# Designing a helical minibinder against a Burkholderiales response regulator

A phenylalanine sits on a helix of our target, a response regulator from Burkholderiales, marking one end of a site that mixes hydrophobic side chains with arginine and lysine.

The target sequence is: MTALMPTVLLFEPHFVLRRTVAAAARQLGIAEVHEAATLHAADKLARLQRYDLVIIALDGAAVADIDAFAKRCNASRVIGLQAPGSSVHCAAVSDTLHKPLKVKSLLGYLKARHVAVMSDSAEAGPG

Our starting design, an 87-residue minibinder, is: MGKKERRKAALKEFKEEMKELAAAKKQFAKEAKEVLAEIGEKAKTESKEEALKELAILLRLIRVMKRVFKQIDKEIKANFKKKMAAN

Folding the sequences together gives this model.
Amino acid sequence: MTALMPTVLLFEPHFVLRRTVAAAARQLGIAEVHEAATLHAADKLARLQRYDLVIIALDGAAVADIDAFAKRCNASRVIGLQAPGSSVHCAAVSDTLHKPLKVKSLLGYLKARHVAVMSDSAEAGPG
Amino acid sequence: MGKKERRKAALKEFKEEMKELAAAKKQFAKEAKEVLAEIGEKAKTESKEEALKELAILLRLIRVMKRVFKQIDKEIKANFKKKMAAN
């Protein structure tokens, strides 16, 4: 079944977190998640297609490399995952979620993006 | 890198990943309990019907996460077995 779902690129080197987020989003049917364990892999994926949402582990690589990637990834929205006690700033990131990641917060972002994609397709309001 | 070193590295990675999975399970259980408490308060102070809808969502999420954690457990173990067999 090919449903229209938001496309998400998840860059997170941490295996368990990355796999858990991706599997949960897929099993809930709220996002098509493409995973990358390295910025190099994330960059390759971002050059093959445009993503509705890019999620970047801000502790996953050197700050300069993350900043460069975030600027060039050409996504509708870019958010960061912030490590505990960290305050990494990246200008191209529009919002951050803090680790340990609350499932409710992440699902809120994914669900809100899913609704926005559906609204764009059916932009004929009552009126 | 020799065979002994590769097997030692694989075992360390396996142990680390299993620890991370256990921590993820514990964190989710804590979060689920907190959300359940919030739902209970909503049922008493705001809207019982809204609280029941949120409870249904929480129960579905718990069921999904149980399957996800089992899937990740299998992946960790399968990856470890492959690395041990290759070395």

Nothing here is measured in a laboratory: every structure is a computer prediction, and every outcome is judged from the predicted interface. We compare each variant with the baseline, the best design so far. All substitutions are in the binder, which meets the target through two helices.

## The contacts of the two helices

Would L61K together with I76Y make the binder better? Probably not; it looks far worse. In the baseline's second helix, L61 rests on the target's V103 and I76 on its F15, but the variant cannot be placed reliably. A charge at one hydrophobic contact or extra bulk at the other could be responsible, and we cannot separate them.

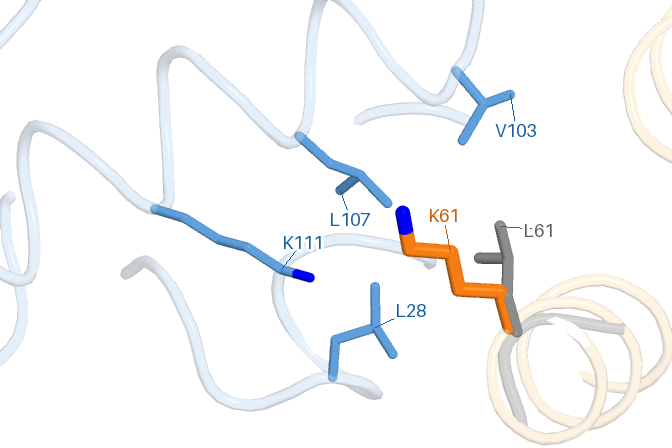
L61K, laid onto the earlier design's pose, near target L28, V103, L107 and K111, with the old side chain gray, the new one orange and target residues blue. These views use one predicted model apiece and draw its polar contacts as dashes; a bond that most other predictions lack is treated as absent in the text.

So if I introduce E31L, does predicted binding go down? Yes, it drops sharply. E31, on the first helix, lies against the target's K102 and V103 and hydrogen bonds to the backbone of V103 and K104. With leucine, no dependable binding arrangement emerges. Backbone groups need polar partners, which a hydrocarbon side chain cannot supply, and that is the likely cost.

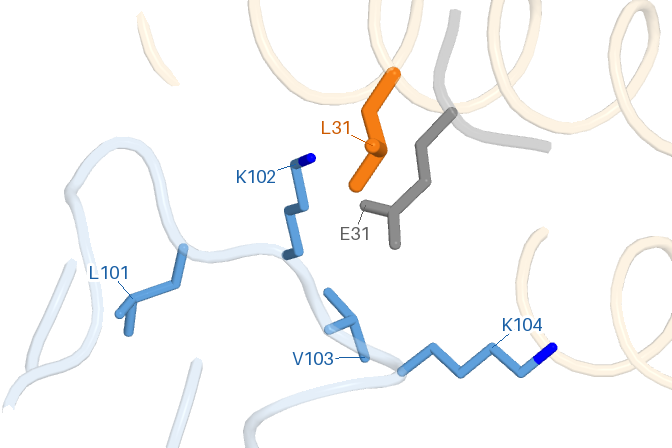
E31L beside target L101, K102, V103 and K104.

Is the variant with Q27L and E75R an improvement over the baseline? No, the prediction is a large step backward. The binder's Q27, on the first helix, touches the target's P100, while E75, on the second, forms a salt bridge with the target's R19. The variant's position is uncertain. Facing arginine with arginine would turn attraction into repulsion, though Q27L may contribute too.

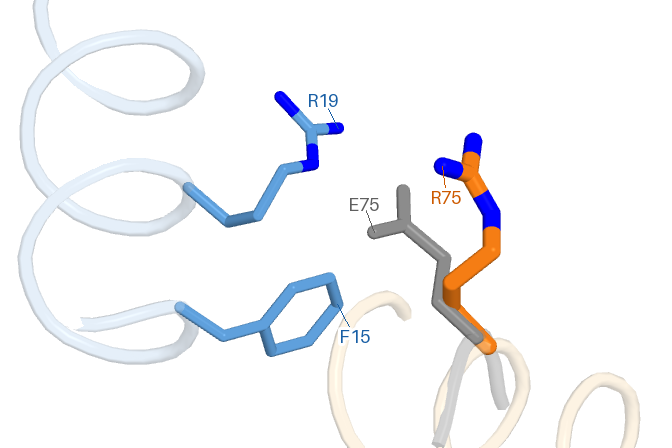
E75R, laid onto the earlier design's pose, near target F15 and R19.

Would R60Y with I72H make a better binder? Probably not; it looks much worse. Both sit on the second helix, where R60 only grazes the target's Q27 and L28, and I72 leans on its R19. The model finds no convincing placement for the variant. Histidine may suit the hydrocarbon stem of R19 less well than isoleucine does, but either substitution could be the cause.

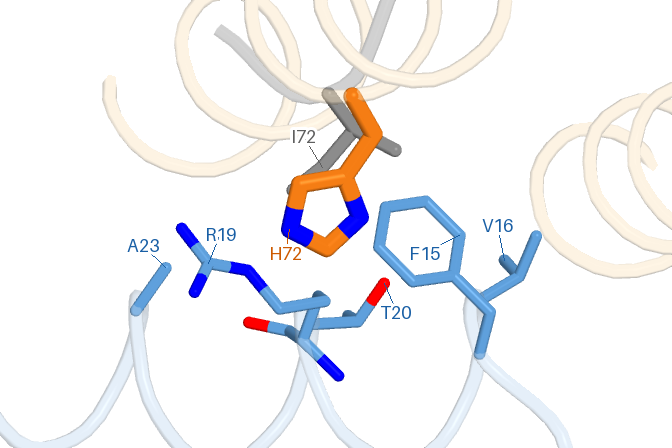
I72H among target F15, V16, R19, T20 and A23.

If I introduce E75P alone, does binding go down? Yes, it is predicted to drop. The baseline's salt bridge to target R19 gives way to an uncertain complex. Proline removes the charge and also lacks the backbone NH that a helix relies on, so both effects may be at work.

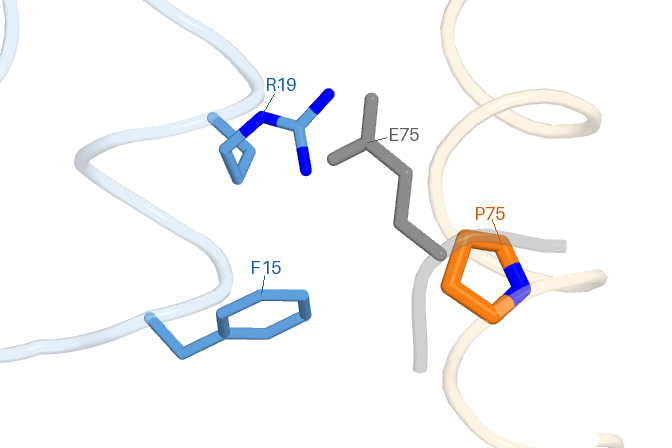
E75P near target F15 and R19.

## Around the target's V16 and L28

Is the L21I variant an improvement? Yes, a large one in the prediction. On the first helix, L21 hardly reaches the target's V16, whereas isoleucine nestles against it. Elsewhere, binder E17 gains contact with target V16, V35 with K104 and E54 with K111, while L61 leaves V103. Isoleucine branches closer to the backbone, and I infer that this shape helps the whole binder settle. L21I joins the baseline.

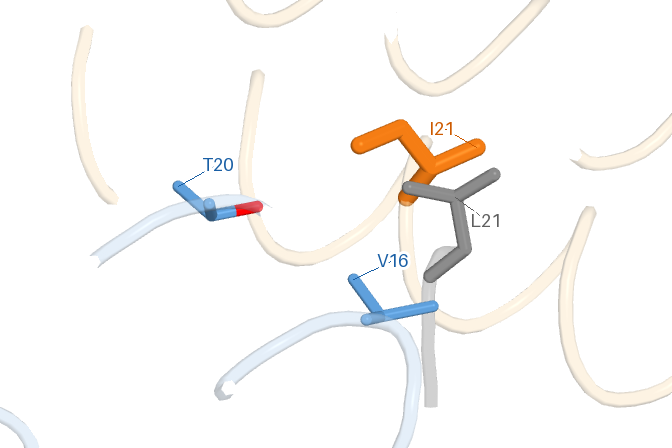
L21I beside target V16 and T20.

Would R60K make this binder better? Probably not; it looks far worse. In the new baseline, R60 lies against the target's L28 and hydrogen bonds to its backbone. Lysine merely brushes L28, binder E20 loses its hydrogen bond to target H14, and binder E54 loses its contact and salt bridge with target K111. Positive charge alone apparently cannot stand in for arginine's reach and shape.

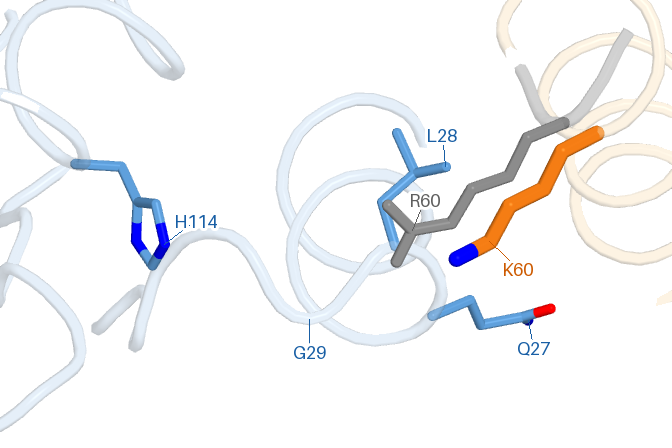
R60K near target Q27, L28, G29 and H114.

So if I introduce L61I and A78S, does binding fall? Yes, the model expects it to. L61 now touches the target's L28 and L106, but isoleucine only skims L28. Position 78, further along the second helix, has no consistent target contact as either residue. Binder M65 picks up target V103, while binder E54 and I57 both let go of K111. Isoleucine may fit this patch poorly, although serine could also weaken the helix.

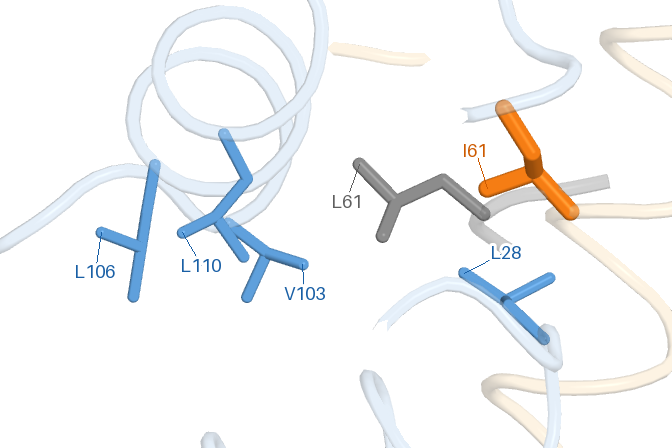
L61I among target L28, V103, L106 and L110.

## The lysine stretch and the R19 helix

Does the variant with E38F and I72F improve on the baseline? No, it is predicted to be a big step backward. E38, on the first helix, lies along the target's K104 and forms a salt bridge with it, and I72 rests on target R19. With phenylalanine at both positions, the binder has no trustworthy placement. Lost charge pairing, crowding or both could explain this.

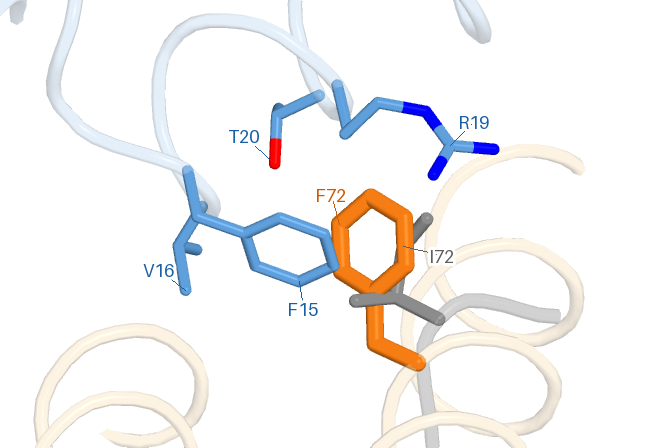
I72F among target F15, V16, R19 and T20.

Would E31Y make the binder better? Probably not; it looks much worse. Glutamate touches the target's K102 and V103 and hydrogen bonds to the V103 backbone. Tyrosine touches V103 and K104 without that bond, and the binder shifts, parting V35 from target K104 and E54 from target K111. Taken with E31L, this suggests that hydrophobic contact cannot replace the carboxylate here.

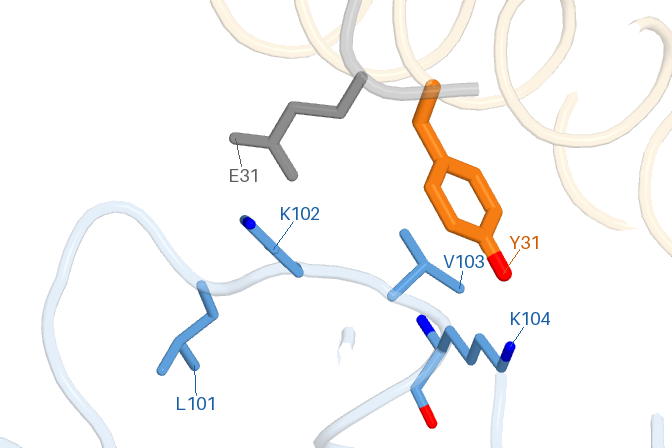
E31Y beside target L101, K102, V103 and K104.

If I introduce V68P, does predicted binding go down? Yes, steeply. V68, in the second helix, fits against the target's T20, A23 and A24, small residues that let a helix come close. The proline variant cannot be positioned with confidence, plausibly because proline distorts the helix just where it needs to lie flat.

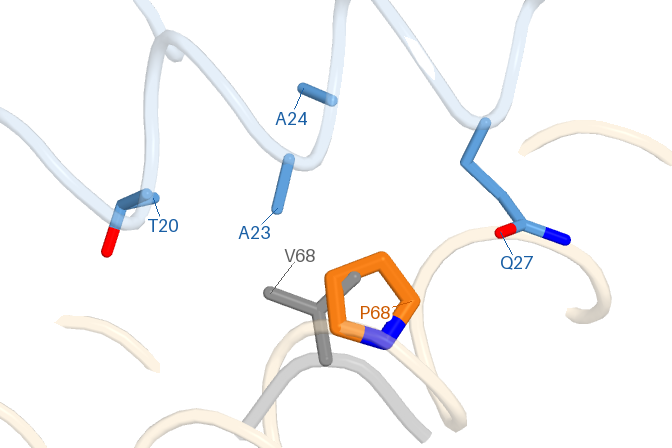
V68P facing target T20, A23, A24 and Q27.

Is the E75M variant an improvement? No, it is a large predicted setback. Methionine touches the target's F15 and R19 but cannot form the salt bridge, and binder M65 loses contact with target A24. The arginine, proline and methionine variants all give up the negative charge at position 75, which suggests that R19 needs an acidic partner.

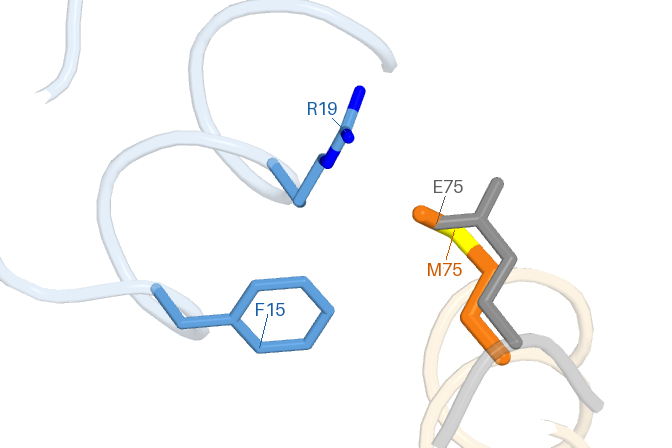
E75M near target F15 and R19.

Would L61I paired with Q71E make the binder better? Probably not; it looks far worse. Position 61 keeps the target's L28 but trades L106 for L107, and position 71, on the same helix, hydrogen bonds to target Q27 as either residue. Binder E54 and I57 again lose target K111. That loss recurs in both L61I variants, casting suspicion on isoleucine, though neither tests it alone.

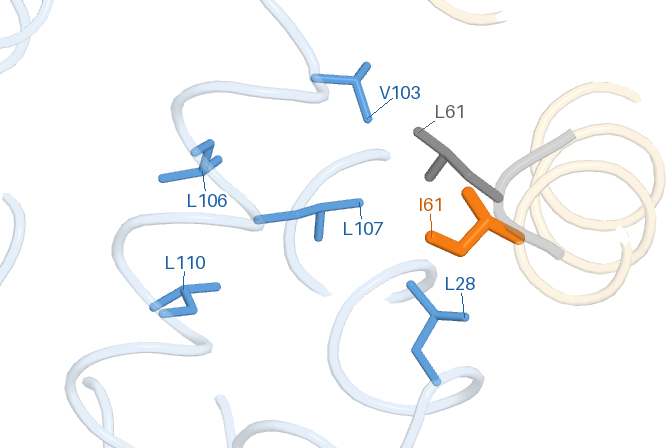
L61I among target L28, V103, L106, L107 and L110.

So if I introduce E38I, does binding go down? Yes, it drops in the model. Glutamate reaches the target's K104 and pairs with its charge, whereas the shorter, neutral isoleucine makes no lasting target contact. Binder E54 also stops resting against target K111. The missing salt bridge is a reasonable explanation, and it fits the E38F variant too.

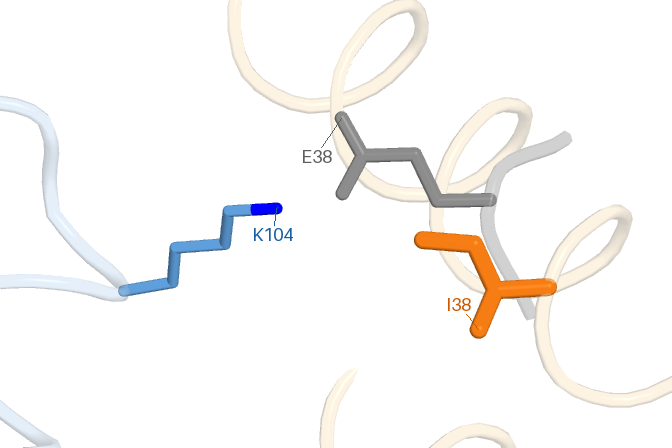
E38I near target K104.

## The target's L28 edge and the hydrophobic middle

Is the R60F variant an improvement over the baseline? No, it is a predicted step backward. Phenylalanine keeps arginine's contact with the target's L28 but cannot hydrogen bond to its backbone. That lost bond may be part of the cost.

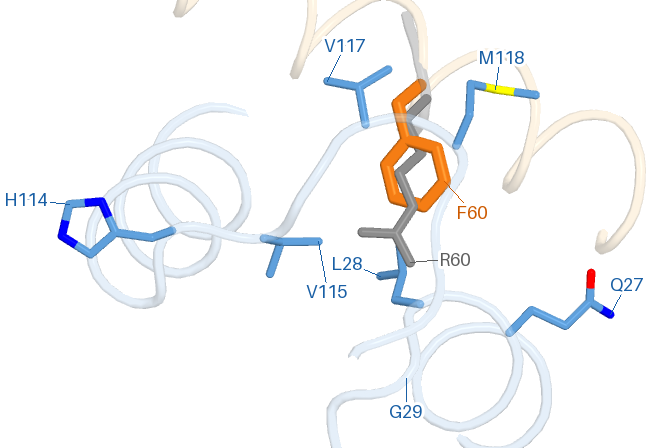
R60F near target Q27, L28, G29, H114, V115, V117 and M118.

Would E20S together with M65F make the binder better? Probably, yes. On the first helix, serine keeps E20's contact with the target's V16 but gives up touching and hydrogen bonding to H14. On the second, M65 touches target A24, while phenylalanine spans T20, A24 and L106. Binder E54 gains target L107 and L61 gains L110, while E17 leaves V16 and V64 leaves Q27. The ring may fill the hydrophobic middle more completely, but we cannot credit either substitution alone. Both enter the baseline.

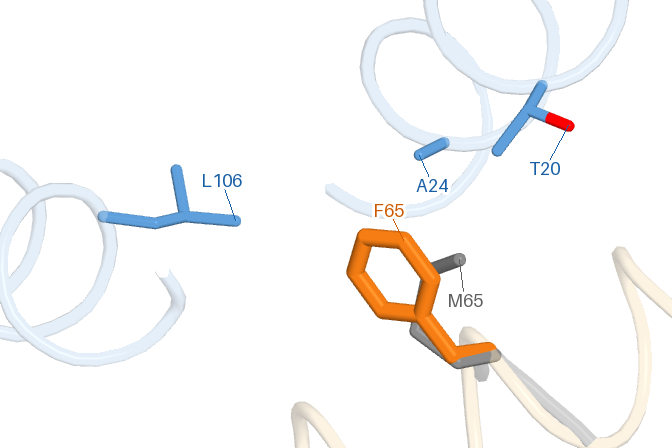
M65F among target T20, A24 and L106.

If I introduce R60F into this new baseline, does predicted binding go down? Yes, it drops again. Here arginine simply rests on the target's L28, and phenylalanine touches both L28 and V117. The backbone hydrogen bond is already absent, so it cannot be the whole reason for the preference for arginine. The contacts leave this result unexplained.

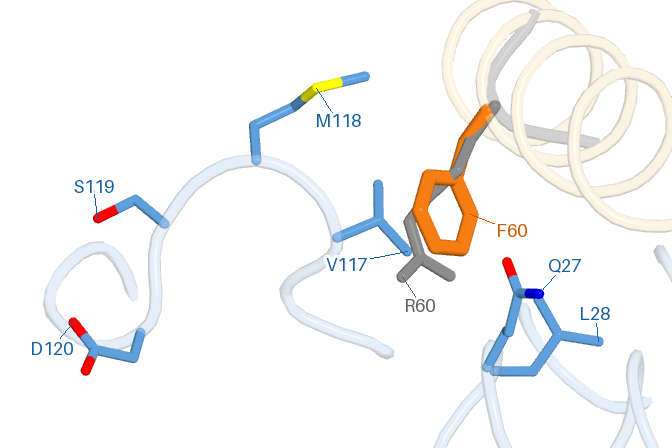
R60F near target Q27, L28, V117, M118, S119 and D120.

## What the target asks of a binder

The best design overall carries E20S, L21I and M65F. It is predicted to bind far better than the start, with a confidently modelled interface.

Its sequence is: MGKKERRKAALKEFKEEMKSIAAAKKQFAKEAKEVLAEIGEKAKTESKEEALKELAILLRLIRVFKRVFKQIDKEIKANFKKKMAAN

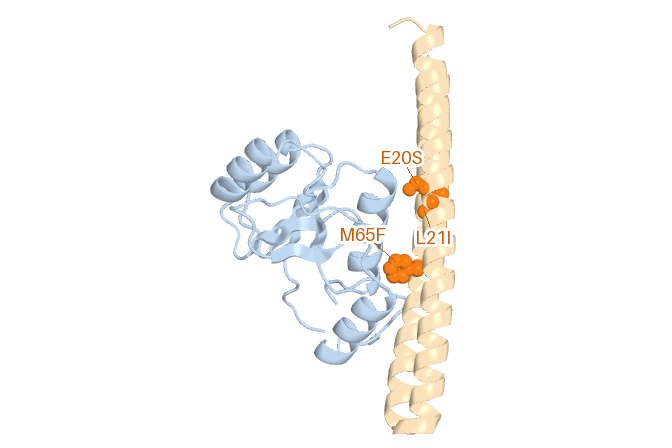
The whole final complex, with the target pale blue, the binder pale orange and side chains that differ from the start as orange spheres.

The predictions favor a closely fitted hydrophobic middle. Binder I21 meets target V16, and V68 meets T20, A23 and A24. F65, which arrives together with the small S20, covers T20, A24 and L106, while L61 lies among L28, L106, L107 and L110. Binder I72 and I76 extend the contact to target R19 and F15.

Around this middle, the predictions favor acidic side chains facing the target's basic ones: E75 at R19, E38 at K104, and E31 at K102 and the V103 backbone. Binder E50 and E54 pair with target K111, though neither is tested directly. Binder R67 and Q71 hydrogen bond to target Q27, and arginine remains the preferred residue at position 60, beside target L28.

The predictions argue against proline in the second helix and against trading E31, E38 or E75 for hydrophobic residues. Less certainly, since those substitutions come in pairs, they discourage replacing L61 or putting a ring at position 72. Even modest changes that keep a side chain's charge, such as R60K, can disturb modelled contacts far across the interface.